# Side-chain requirements of an antibody Fv against a Cro/CI family regulator

The target was a Cro/CI family transcriptional regulator from Phenylobacterium sp., possibly a single domain of the protein. Its site comprised several helical segments and neighbouring loops, with a mixture of nonpolar, polar and charged residues.

Target sequence: MQRSMLLSLPKETSVNIDTAIQAVGGKAALARKLGVTHQAVCLWSSQGYAPPQRAIQIAELSGVPGIALVSPTFRQMVHALMGD

Starting antibody Fv: VH: EVQLQQSGPELVQPGASVKISCKTSGYDITESDMHWVKQSHGKSLEWIGGIDPYDGDTSYKQSFKDKATLTVDKSSSTAYMELNSLTSEDSAVYYCATLPPRYWGQGTLVTVSA VL: DILLTQSPAILSVSPGERVSFSCRASQSIYKNLHWFQQRINGSPRLLIEYATKSASGIPSRFSGSGSGTDFTLTINSVESEDIADYYCQQGLNFPWTFGSGTKLEIK

Structure prediction before any mutation:
């Protein structure tokens, strides 16, 4: 009951940047595949999102939808622009 | 050629601890997280947890949080899993595995004598 | 936890036949489904990652398909060396989970 009030995303499976990091083999693995530092990936994990250009790359690598990997503010903007 | 070489079989008494090693070669151990999987009699596979070898960050299945401890020694390219307070329920084959690519160790049989 | 249901429990086929293994997830895992082969006394061997991508060195007779909740591993012409247990695994959310396996037997 209370859990359903916490979700604004599709009910099926909750995913985020950590999901994608795990799916590709961890922070160091993602950093190598993107050509960024381990510290950059740590930042994305701690803040809960990646920059939009990186989110596209991470989505391709991990199979996690890119919209789940971007900031809440950016996601709201995309939804508004797409008439959602 | 990637290889994950695990330590040999263990026969231990209830209440003891064991520490299983997983030595890597053919890749840099920091390139991917290391994961541990239990295969019980009857062939069910169960994820125990994983460790980021770069900074030692760990994740555990809830049922293993008080049972297993994952560590890594980067200088020896070796990951470890320690299982404590062993019971007959802990008798199984234990694997280390990378993600991705998913390379698996040969397995370590742990037998807890009744 | 995401439950993976594999069916059937046992497949018994003749050499050269086409065989398909089913794995169904209790909720969408997108394409985060991986297939493993385990021969008797062996460790698991990755066959297919991300539902459809063949692992390095895997014979072309193995292929994977599906997304969301329904996934299939196919061997288009079974060989005697394919006698093994086959497992699916979701790598999307912790705890990662495995199916109970399908045993392939050759008549």
């Amino acid at each position: 009951m209370q859990r359903s009030m916490l979700l604004s995303l599709p009910k099926e499976t909750s995913v985020n940047i950590d999901t994608a990091i795990q799916a590709v083999g961890g922070k160091a693995a993602l950093a190598r595949k993107l050509g960024v530092t381990h510290q950059a990936v740590c930042l994305w994990s701690s803040q809960g999102y990646a920059p939009p250009q990186r989110a596209i790359q991470i989505a391709e690598l991990s199979g996690v939808p890119g919209i789940a990997l971007v900031s809440p503010t950016f996601r709201q903007m995309v939804h508004a622009l797409m008439g959602d | 050629e990637v290889q994950l070489q695990q330590s040999g079989p263990e026969l231990v008494q209830p209440g003891a601890s064991v520490k299983i090693s997983c030595k890597t070669s053919g890749y840099d151990i920091t390139e991917s997280d290391m994961h541990w999987v239990k295969q019980s009699h009857g062939k069910s596979l169960e994820w125990i947890g994983g460790i980021d070898p770069y900074d030692g960050d760990t994740s555990y299945k809830q049922s293993f949080k008080d049972k297993a401890t994952l560590t890594v020694d980067k200088s020896s390219s070796t990951a470890y899993m320690e299982l404590n307070s062993l019971t007959s329920e802990d008798s199984a084959v234990y694997y280390c595995a990378t993600l991705p690519p998913r390379y698996w160790g040969q397995g370590t049989l742990v037998t807890v004598s009744a | 936890d995401i439950l993976l249901t594999q069916s059937p429990a046992i497949l018994s086929v003749s050499p050269g036949e086409r065989v398909s293994f089913s794995c169904r997830a209790s909720q969408s895992i997108y394409k985060n489904l991986h297939w493993f082969q385990q021969r008797i006394n062996g460790s698991p061997r990755l066959l297919i990652e991300y539902a459809t991508k063949s692992a390095s060195g895997i014979p072309s007779r193995f292929s994977g398909s599906g997304s969301g909740t329904d996934f299939t591993l196919t061997i288009n012409s079974v060989e005697s060396e394919d006698i093994a247990d086959y497992y699916c695994q979701q790598g999307l959310n912790f705890p990662w989970t495995f199916g109970s396996g399908t045993k392939l037997e050759i008549k």

All structures and binding effects described here were computed, and none was measured. Antibody residues carry the prefix H: (heavy) or L: (light) and are numbered sequentially along each chain; unprefixed residues belong to the target. Each variant was built on and compared with the reference, the best design up to that point.

## CDR-H3 and the surrounding loops

H:P100G was predicted to weaken affinity greatly. In CDR-H3, H:Pro100 had packed against Val24 and Gly25, whereas the glycine variant could not be reliably placed on the target. Glycine removes both a nonpolar ring and a backbone restraint, and either loss may have mattered.

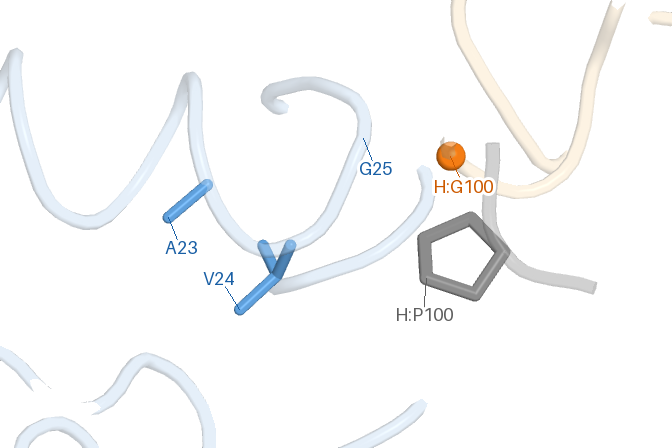
H:P100G near Ala23, Val24 and Gly25, with the old side chain in gray, the new in orange and target residues in blue, as in all close-ups. Here and below, any dashes link polar atoms that lie close in one sampled model; the discussion ignores those that don't recur across predictions.

Together, H:D33S and L:Y30M seemed to hurt modelled binding severely. H:Asp33 in CDR-H1 had lain against Gly25 and shared a backbone hydrogen bond with it, while L:Tyr30 in CDR-L1 had covered Val15 and Pro65. No dependable binding mode emerged, and the loss could not be assigned to either mutation alone.

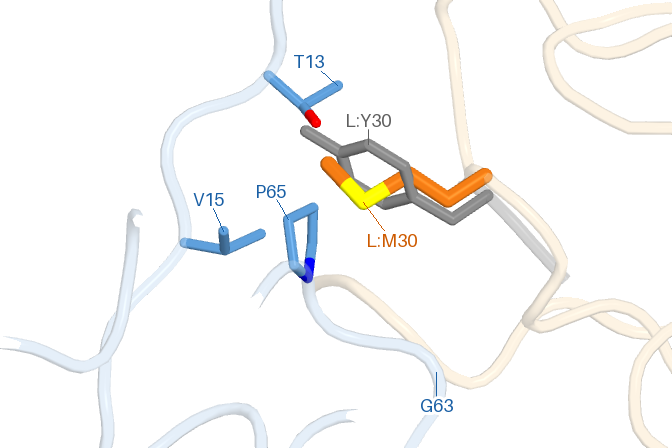
L:Y30M with target Thr13, Val15, Gly63 and Pro65.

According to the prediction, the variant combining H:D57W and L:N32M bound far worse than the reference. It gave up the CDR-H2 carboxylate that paired with Lys27 and the CDR-L1 amide that hydrogen-bonded to the Ser62 backbone. Its position on the target was uncertain, and either larger, less polar replacement could have been responsible.

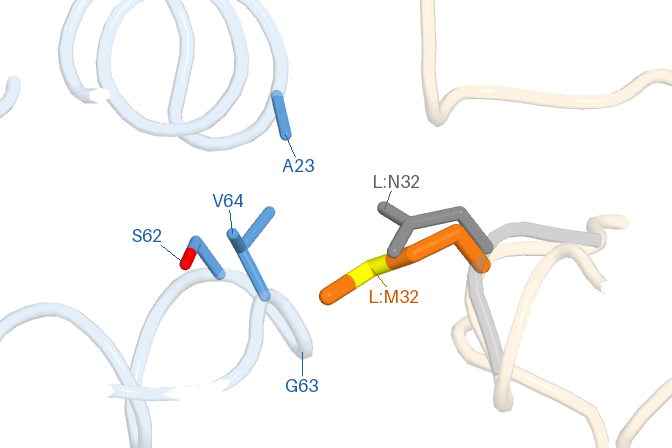
L:N32M, overlaid on the earlier design's pose, with target Ala23, Ser62, Gly63 and Val64.

The expected effect of H:Y54T with L:N32V was stronger binding, and this variant became the reference. H:Thr54 in CDR-H2 packed on His38, as the tyrosine had. L:Val32 exchanged the hydrogen bond to Ser62 for packing on Ala23 and Gly63, a surface plausibly suited to a small nonpolar group.

Elsewhere, H:Asp33 lost its backbone bond to Gly25 but gained contact with Gly26 and hydrogen bonds to the backbone of Ala28 and Ala29. L:Ser28 lost a bond to Thr13. The contributions of the two mutations were not separated.

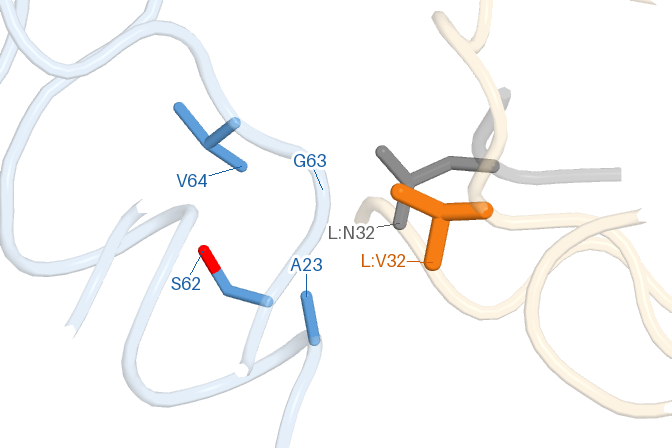
L:N32V with target Ala23, Ser62, Gly63 and Val64.

## Light-chain contacts around Val15 and Thr19

L:Y30D sharply lowered predicted affinity. The tyrosine ring had rested on Val15 and Pro65, and with aspartate the model found no convincing complex. A short, charged side chain was probably a poor cover for this nonpolar patch.

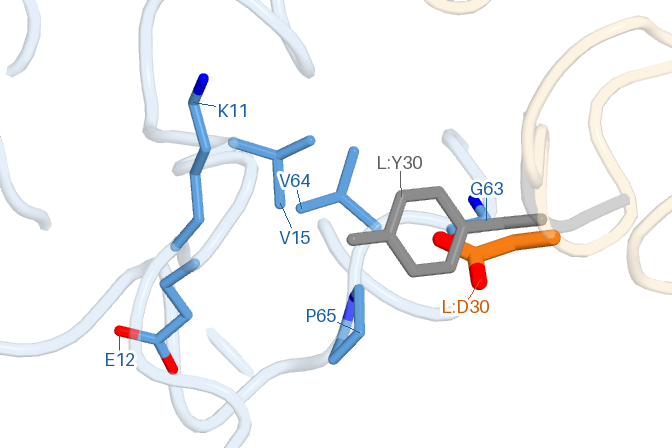
L:Y30D with target Lys11, Glu12, Val15, Gly63, Val64 and Pro65.

L:L92W appeared highly damaging to computed binding. L:Leu92 in CDR-L3 had packed on Thr19, but the tryptophan variant had no well-defined docking position. The rigid indole may have been too large for the space that leucine occupied.

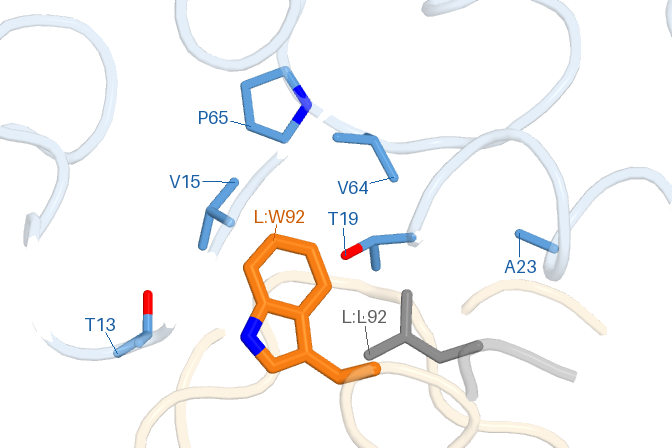
L:L92W with target Thr13, Val15, Thr19, Ala23, Val64 and Pro65.

## CDR-H1 and the light-chain loops

The H:E31D variant was predicted to bind better than the reference and replaced it. At this CDR-H1 position, both glutamate and aspartate packed against Arg32 and formed a salt bridge with it, so the contacts did not explain the gain. The shorter side chain may have paid less in lost flexibility to hold the same ion pair.

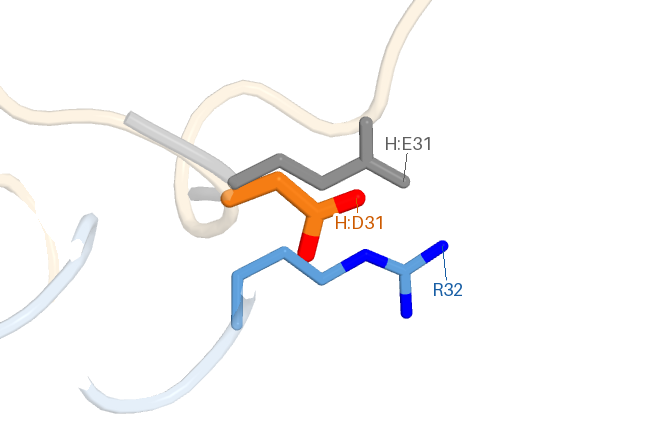
H:E31D with target Arg32.

With L:Y50A, binding was expected to become much weaker. L:Tyr50 in CDR-L2 had hydrogen-bonded to the backbone of Ala23 and Leu61 and packed on Ser62; alanine made no lasting contact. H:Asp33 also lost its hold on Ala28 and Ala29. New contacts from L:Lys53 to the Glu60 backbone, L:Leu92 to Val15 and L:Trp96 to Gln22 did not compensate, suggesting that the tyrosine helped seat the whole Fv.

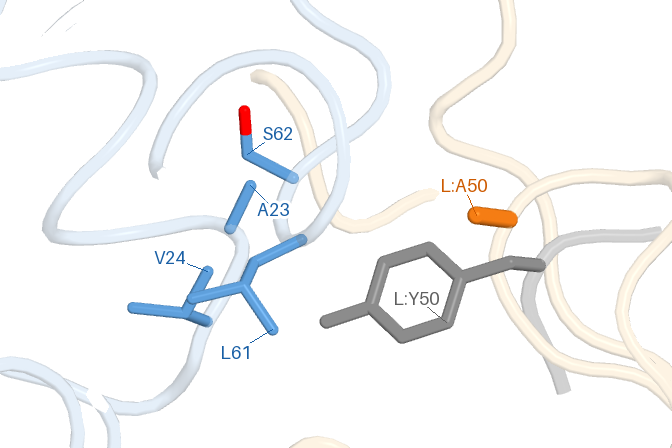
L:Y50A with target Ala23, Val24, Leu61 and Ser62.

The pair H:D33N and L:F94Y reduced predicted affinity. H:Asn33 packed on Gly25 and bonded to its backbone, but lacked the aspartate's contacts with Gly26, Ala28 and Ala29. In CDR-L3, L:Tyr94 still packed on Gln22 but lost the phenylalanine's backbone hydrogen bond to it. Contacts from H:His35 to Gly25, H:Asp52 to His38 and H:Pro53 to Ala28 also disappeared. A neutral amide may accept backbone hydrogen bonds less well than a carboxylate, although neither mutation was tested alone.

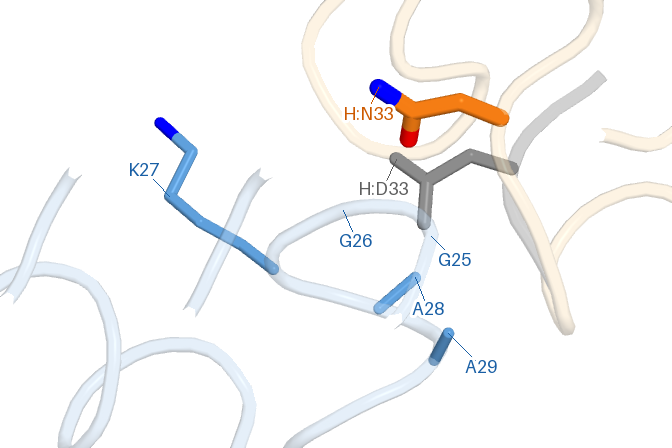
H:D33N with target Gly25, Gly26, Lys27, Ala28 and Ala29.

L:Y30F seemed to make little difference to modelled binding, and tyrosine was retained. Phenylalanine packed on Val15 and Pro65 just as tyrosine did, implying that the ring mattered and the hydroxyl was dispensable.

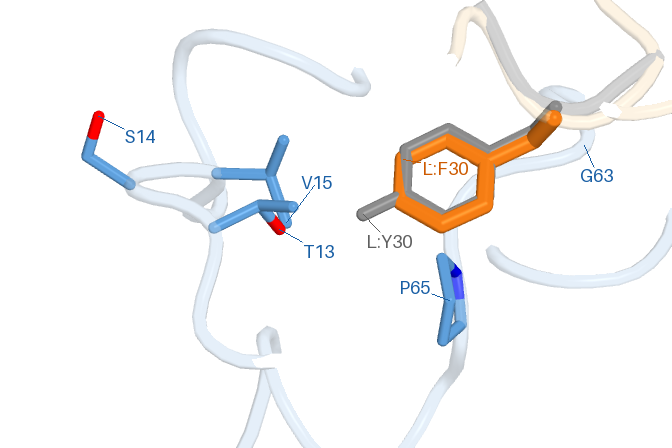
L:Y30F with target Thr13, Ser14, Val15, Gly63 and Pro65.

The prediction had the L:F94L variant binding less well than the reference. Leucine preserved both the packing and the backbone hydrogen bond at Gln22, so local contacts offered no explanation. Although L:Leu92 gained contact with Val15, H:Asp33 lost its bonds to Ala28 and Ala29, which suggested a shift in how the Fv sat.

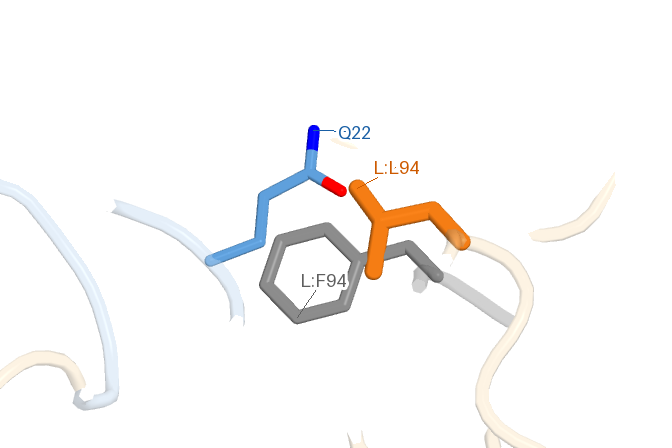
L:F94L with target Gln22.

The computed effect of L:Y30V was weaker binding. Valine no longer reached Val15 or Pro65 and only grazed Gly63, while H:Asp33 gained a bond to the Lys27 backbone and stopped packing on Ala28. Nonpolar character alone was apparently insufficient without the reach and flat face of a ring.

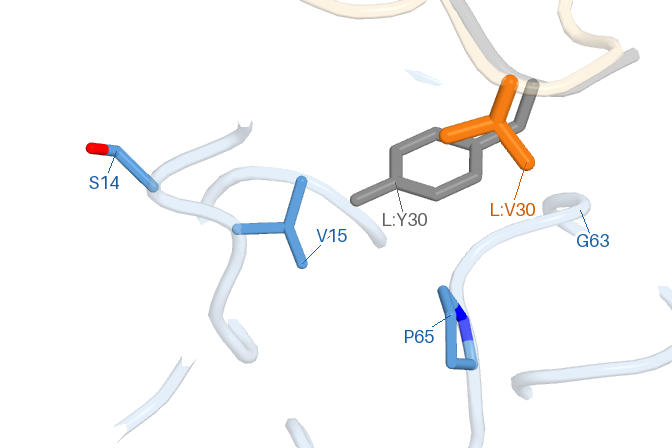
L:Y30V with target Ser14, Val15, Gly63 and Pro65.

## Heavy-chain contacts around Gly25, Lys27 and His38

H:L99G improved predicted affinity and was carried forward. The CDR-H3 leucine had packed on Gly25, whereas glycine only brushed Val24, Gly25 and Ala29. H:Asp52 gained packing on Lys27 and L:Gln27 a hydrogen bond to Thr13, although H:Arg102 came close to the like-charged Lys33. Removing the side chain may have let the surrounding loops settle more favorably.

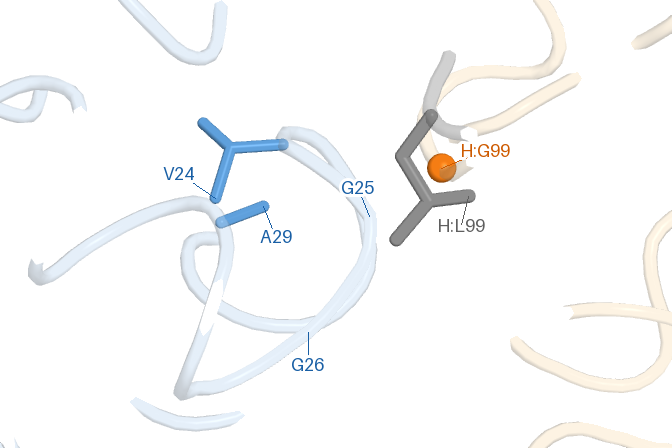
H:L99G with target Val24, Gly25, Gly26 and Ala29.

H:D55E appeared to impair binding in the model. H:Asp55 in CDR-H2 had formed a salt bridge with Lys27 and packed on His38; glutamate kept only a marginal contact with His38. Lys27 also lost its salt bridge with H:Asp57 and its packing with H:Asp52. Because the charge was unchanged, the extra methylene probably disturbed a closely fitted acidic cluster.

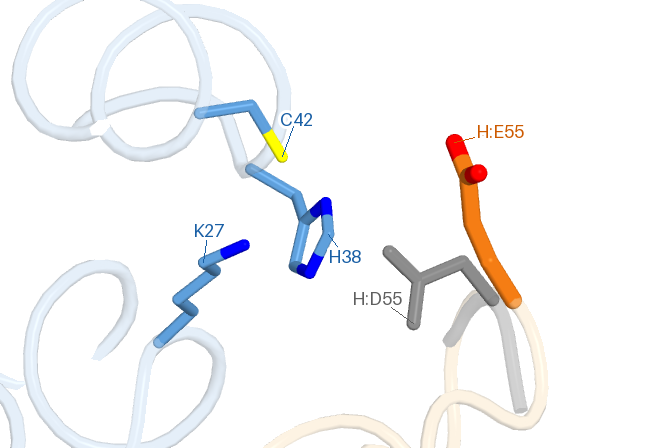
H:D55E with target Lys27, His38 and Cys42.

By prediction, the H:T54K variant bound worse than the reference. Lysine packed on His38 as threonine did, leaving no contact change to account for the result. A positive charge may have been unfavorable amid the aspartates that engaged Lys27.

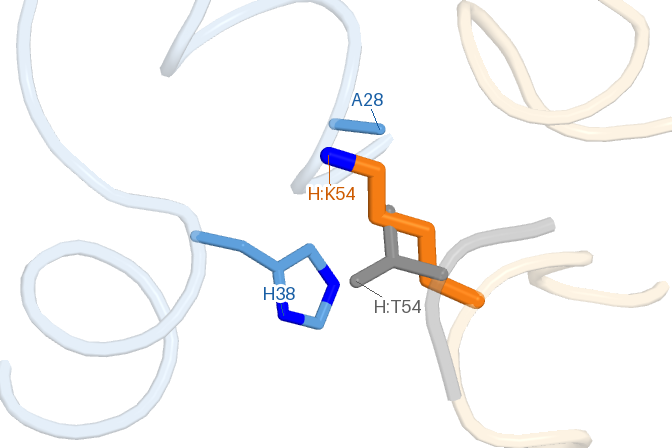
H:T54K with target Ala28 and His38.

## Light-chain contacts around Thr13

L:N93L was expected to weaken binding. The CDR-L3 asparagine had lightly contacted Thr13, Thr19 and Gln22, while leucine packed on Thr13 alone. H:Asp33 lost its packing on Ala28, as did H:Asp52 on Lys27. A firmer nonpolar contact in this polar neighbourhood may have come at the expense of the heavy-chain fit.

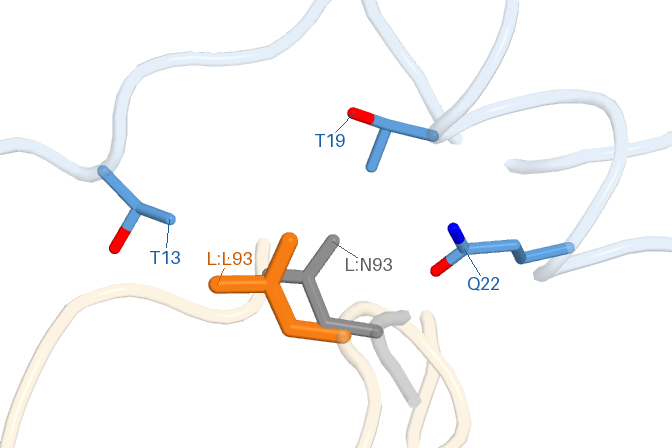
L:N93L with target Thr13, Thr19 and Gln22.

L:S28K left predicted affinity essentially unchanged and was not adopted. In CDR-L1, lysine kept the serine's backbone hydrogen bond to Thr13 and added a backbone-to-backbone bond with Lys11, while L:Leu92 lost contact with Val15. Both bonds used the antibody's main chain, which may explain why the side chain mattered little.

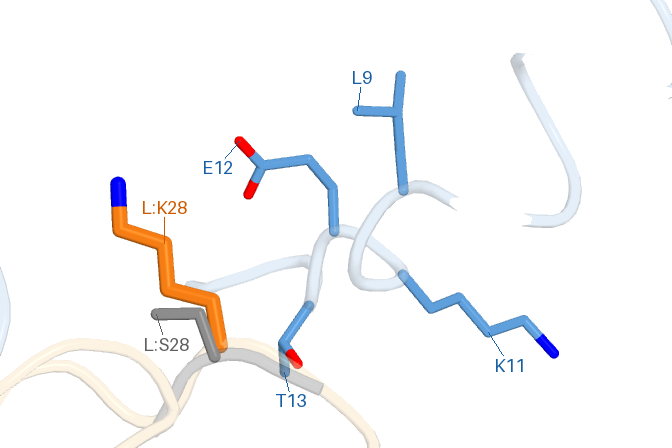
L:S28K with target Leu9, Lys11, Glu12 and Thr13.

## The complete interface

The best design carried H:E31D, H:Y54T, H:L99G and L:N32V. It was predicted to bind far better than the starting Fv, with a confidently modelled interface.

Final antibody Fv: VH: EVQLQQSGPELVQPGASVKISCKTSGYDITDSDMHWVKQSHGKSLEWIGGIDPTDGDTSYKQSFKDKATLTVDKSSSTAYMELNSLTSEDSAVYYCATGPPRYWGQGTLVTVSA VL: DILLTQSPAILSVSPGERVSFSCRASQSIYKVLHWFQQRINGSPRLLIEYATKSASGIPSRFSGSGSGTDFTLTINSVESEDIADYYCQQGLNFPWTFGSGTKLEIK

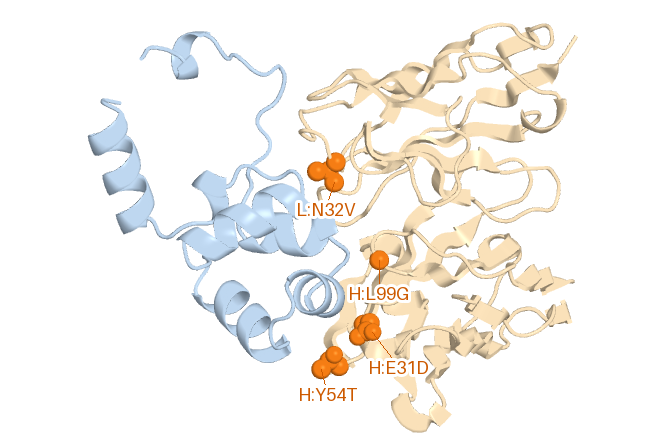
The final complex, with the target in pale blue, the antibody in pale orange and side chains that differ from the start as orange spheres.

On the heavy chain, the predictions favored short acidic side chains: H:Asp31 against Arg32, and H:Asp52, H:Asp55 and H:Asp57 around Lys27. H:Asp33 bonded to the backbone of Ala28 and Ala29, and loss of those bonds accompanied several declines, although this position was never mutated alone. Beside Val24 and Gly25, glycine was preferred at H:99 and proline at H:100. Threonine at H:54 served against His38.

On the light chain, the predictions favored an aromatic ring at L:30 over Val15 and Pro65, tyrosine at L:50 against Ala23 and Ser62, leucine at L:92 on Val15 and Thr19, and phenylalanine at L:94 on Gln22. Valine at L:32 fitted against Ala23 and Gly63, though its benefit was seen only together with H:Y54T. Position L:28 accepted either serine or lysine.

The predictions argued against shrinking the aromatic residues at L:30, L:50 and L:94, placing tryptophan at L:92 or leucine at L:93, and removing the proline at H:100. Near Lys27 and His38, they disfavored both lengthening H:Asp55 and adding a positive charge at H:54.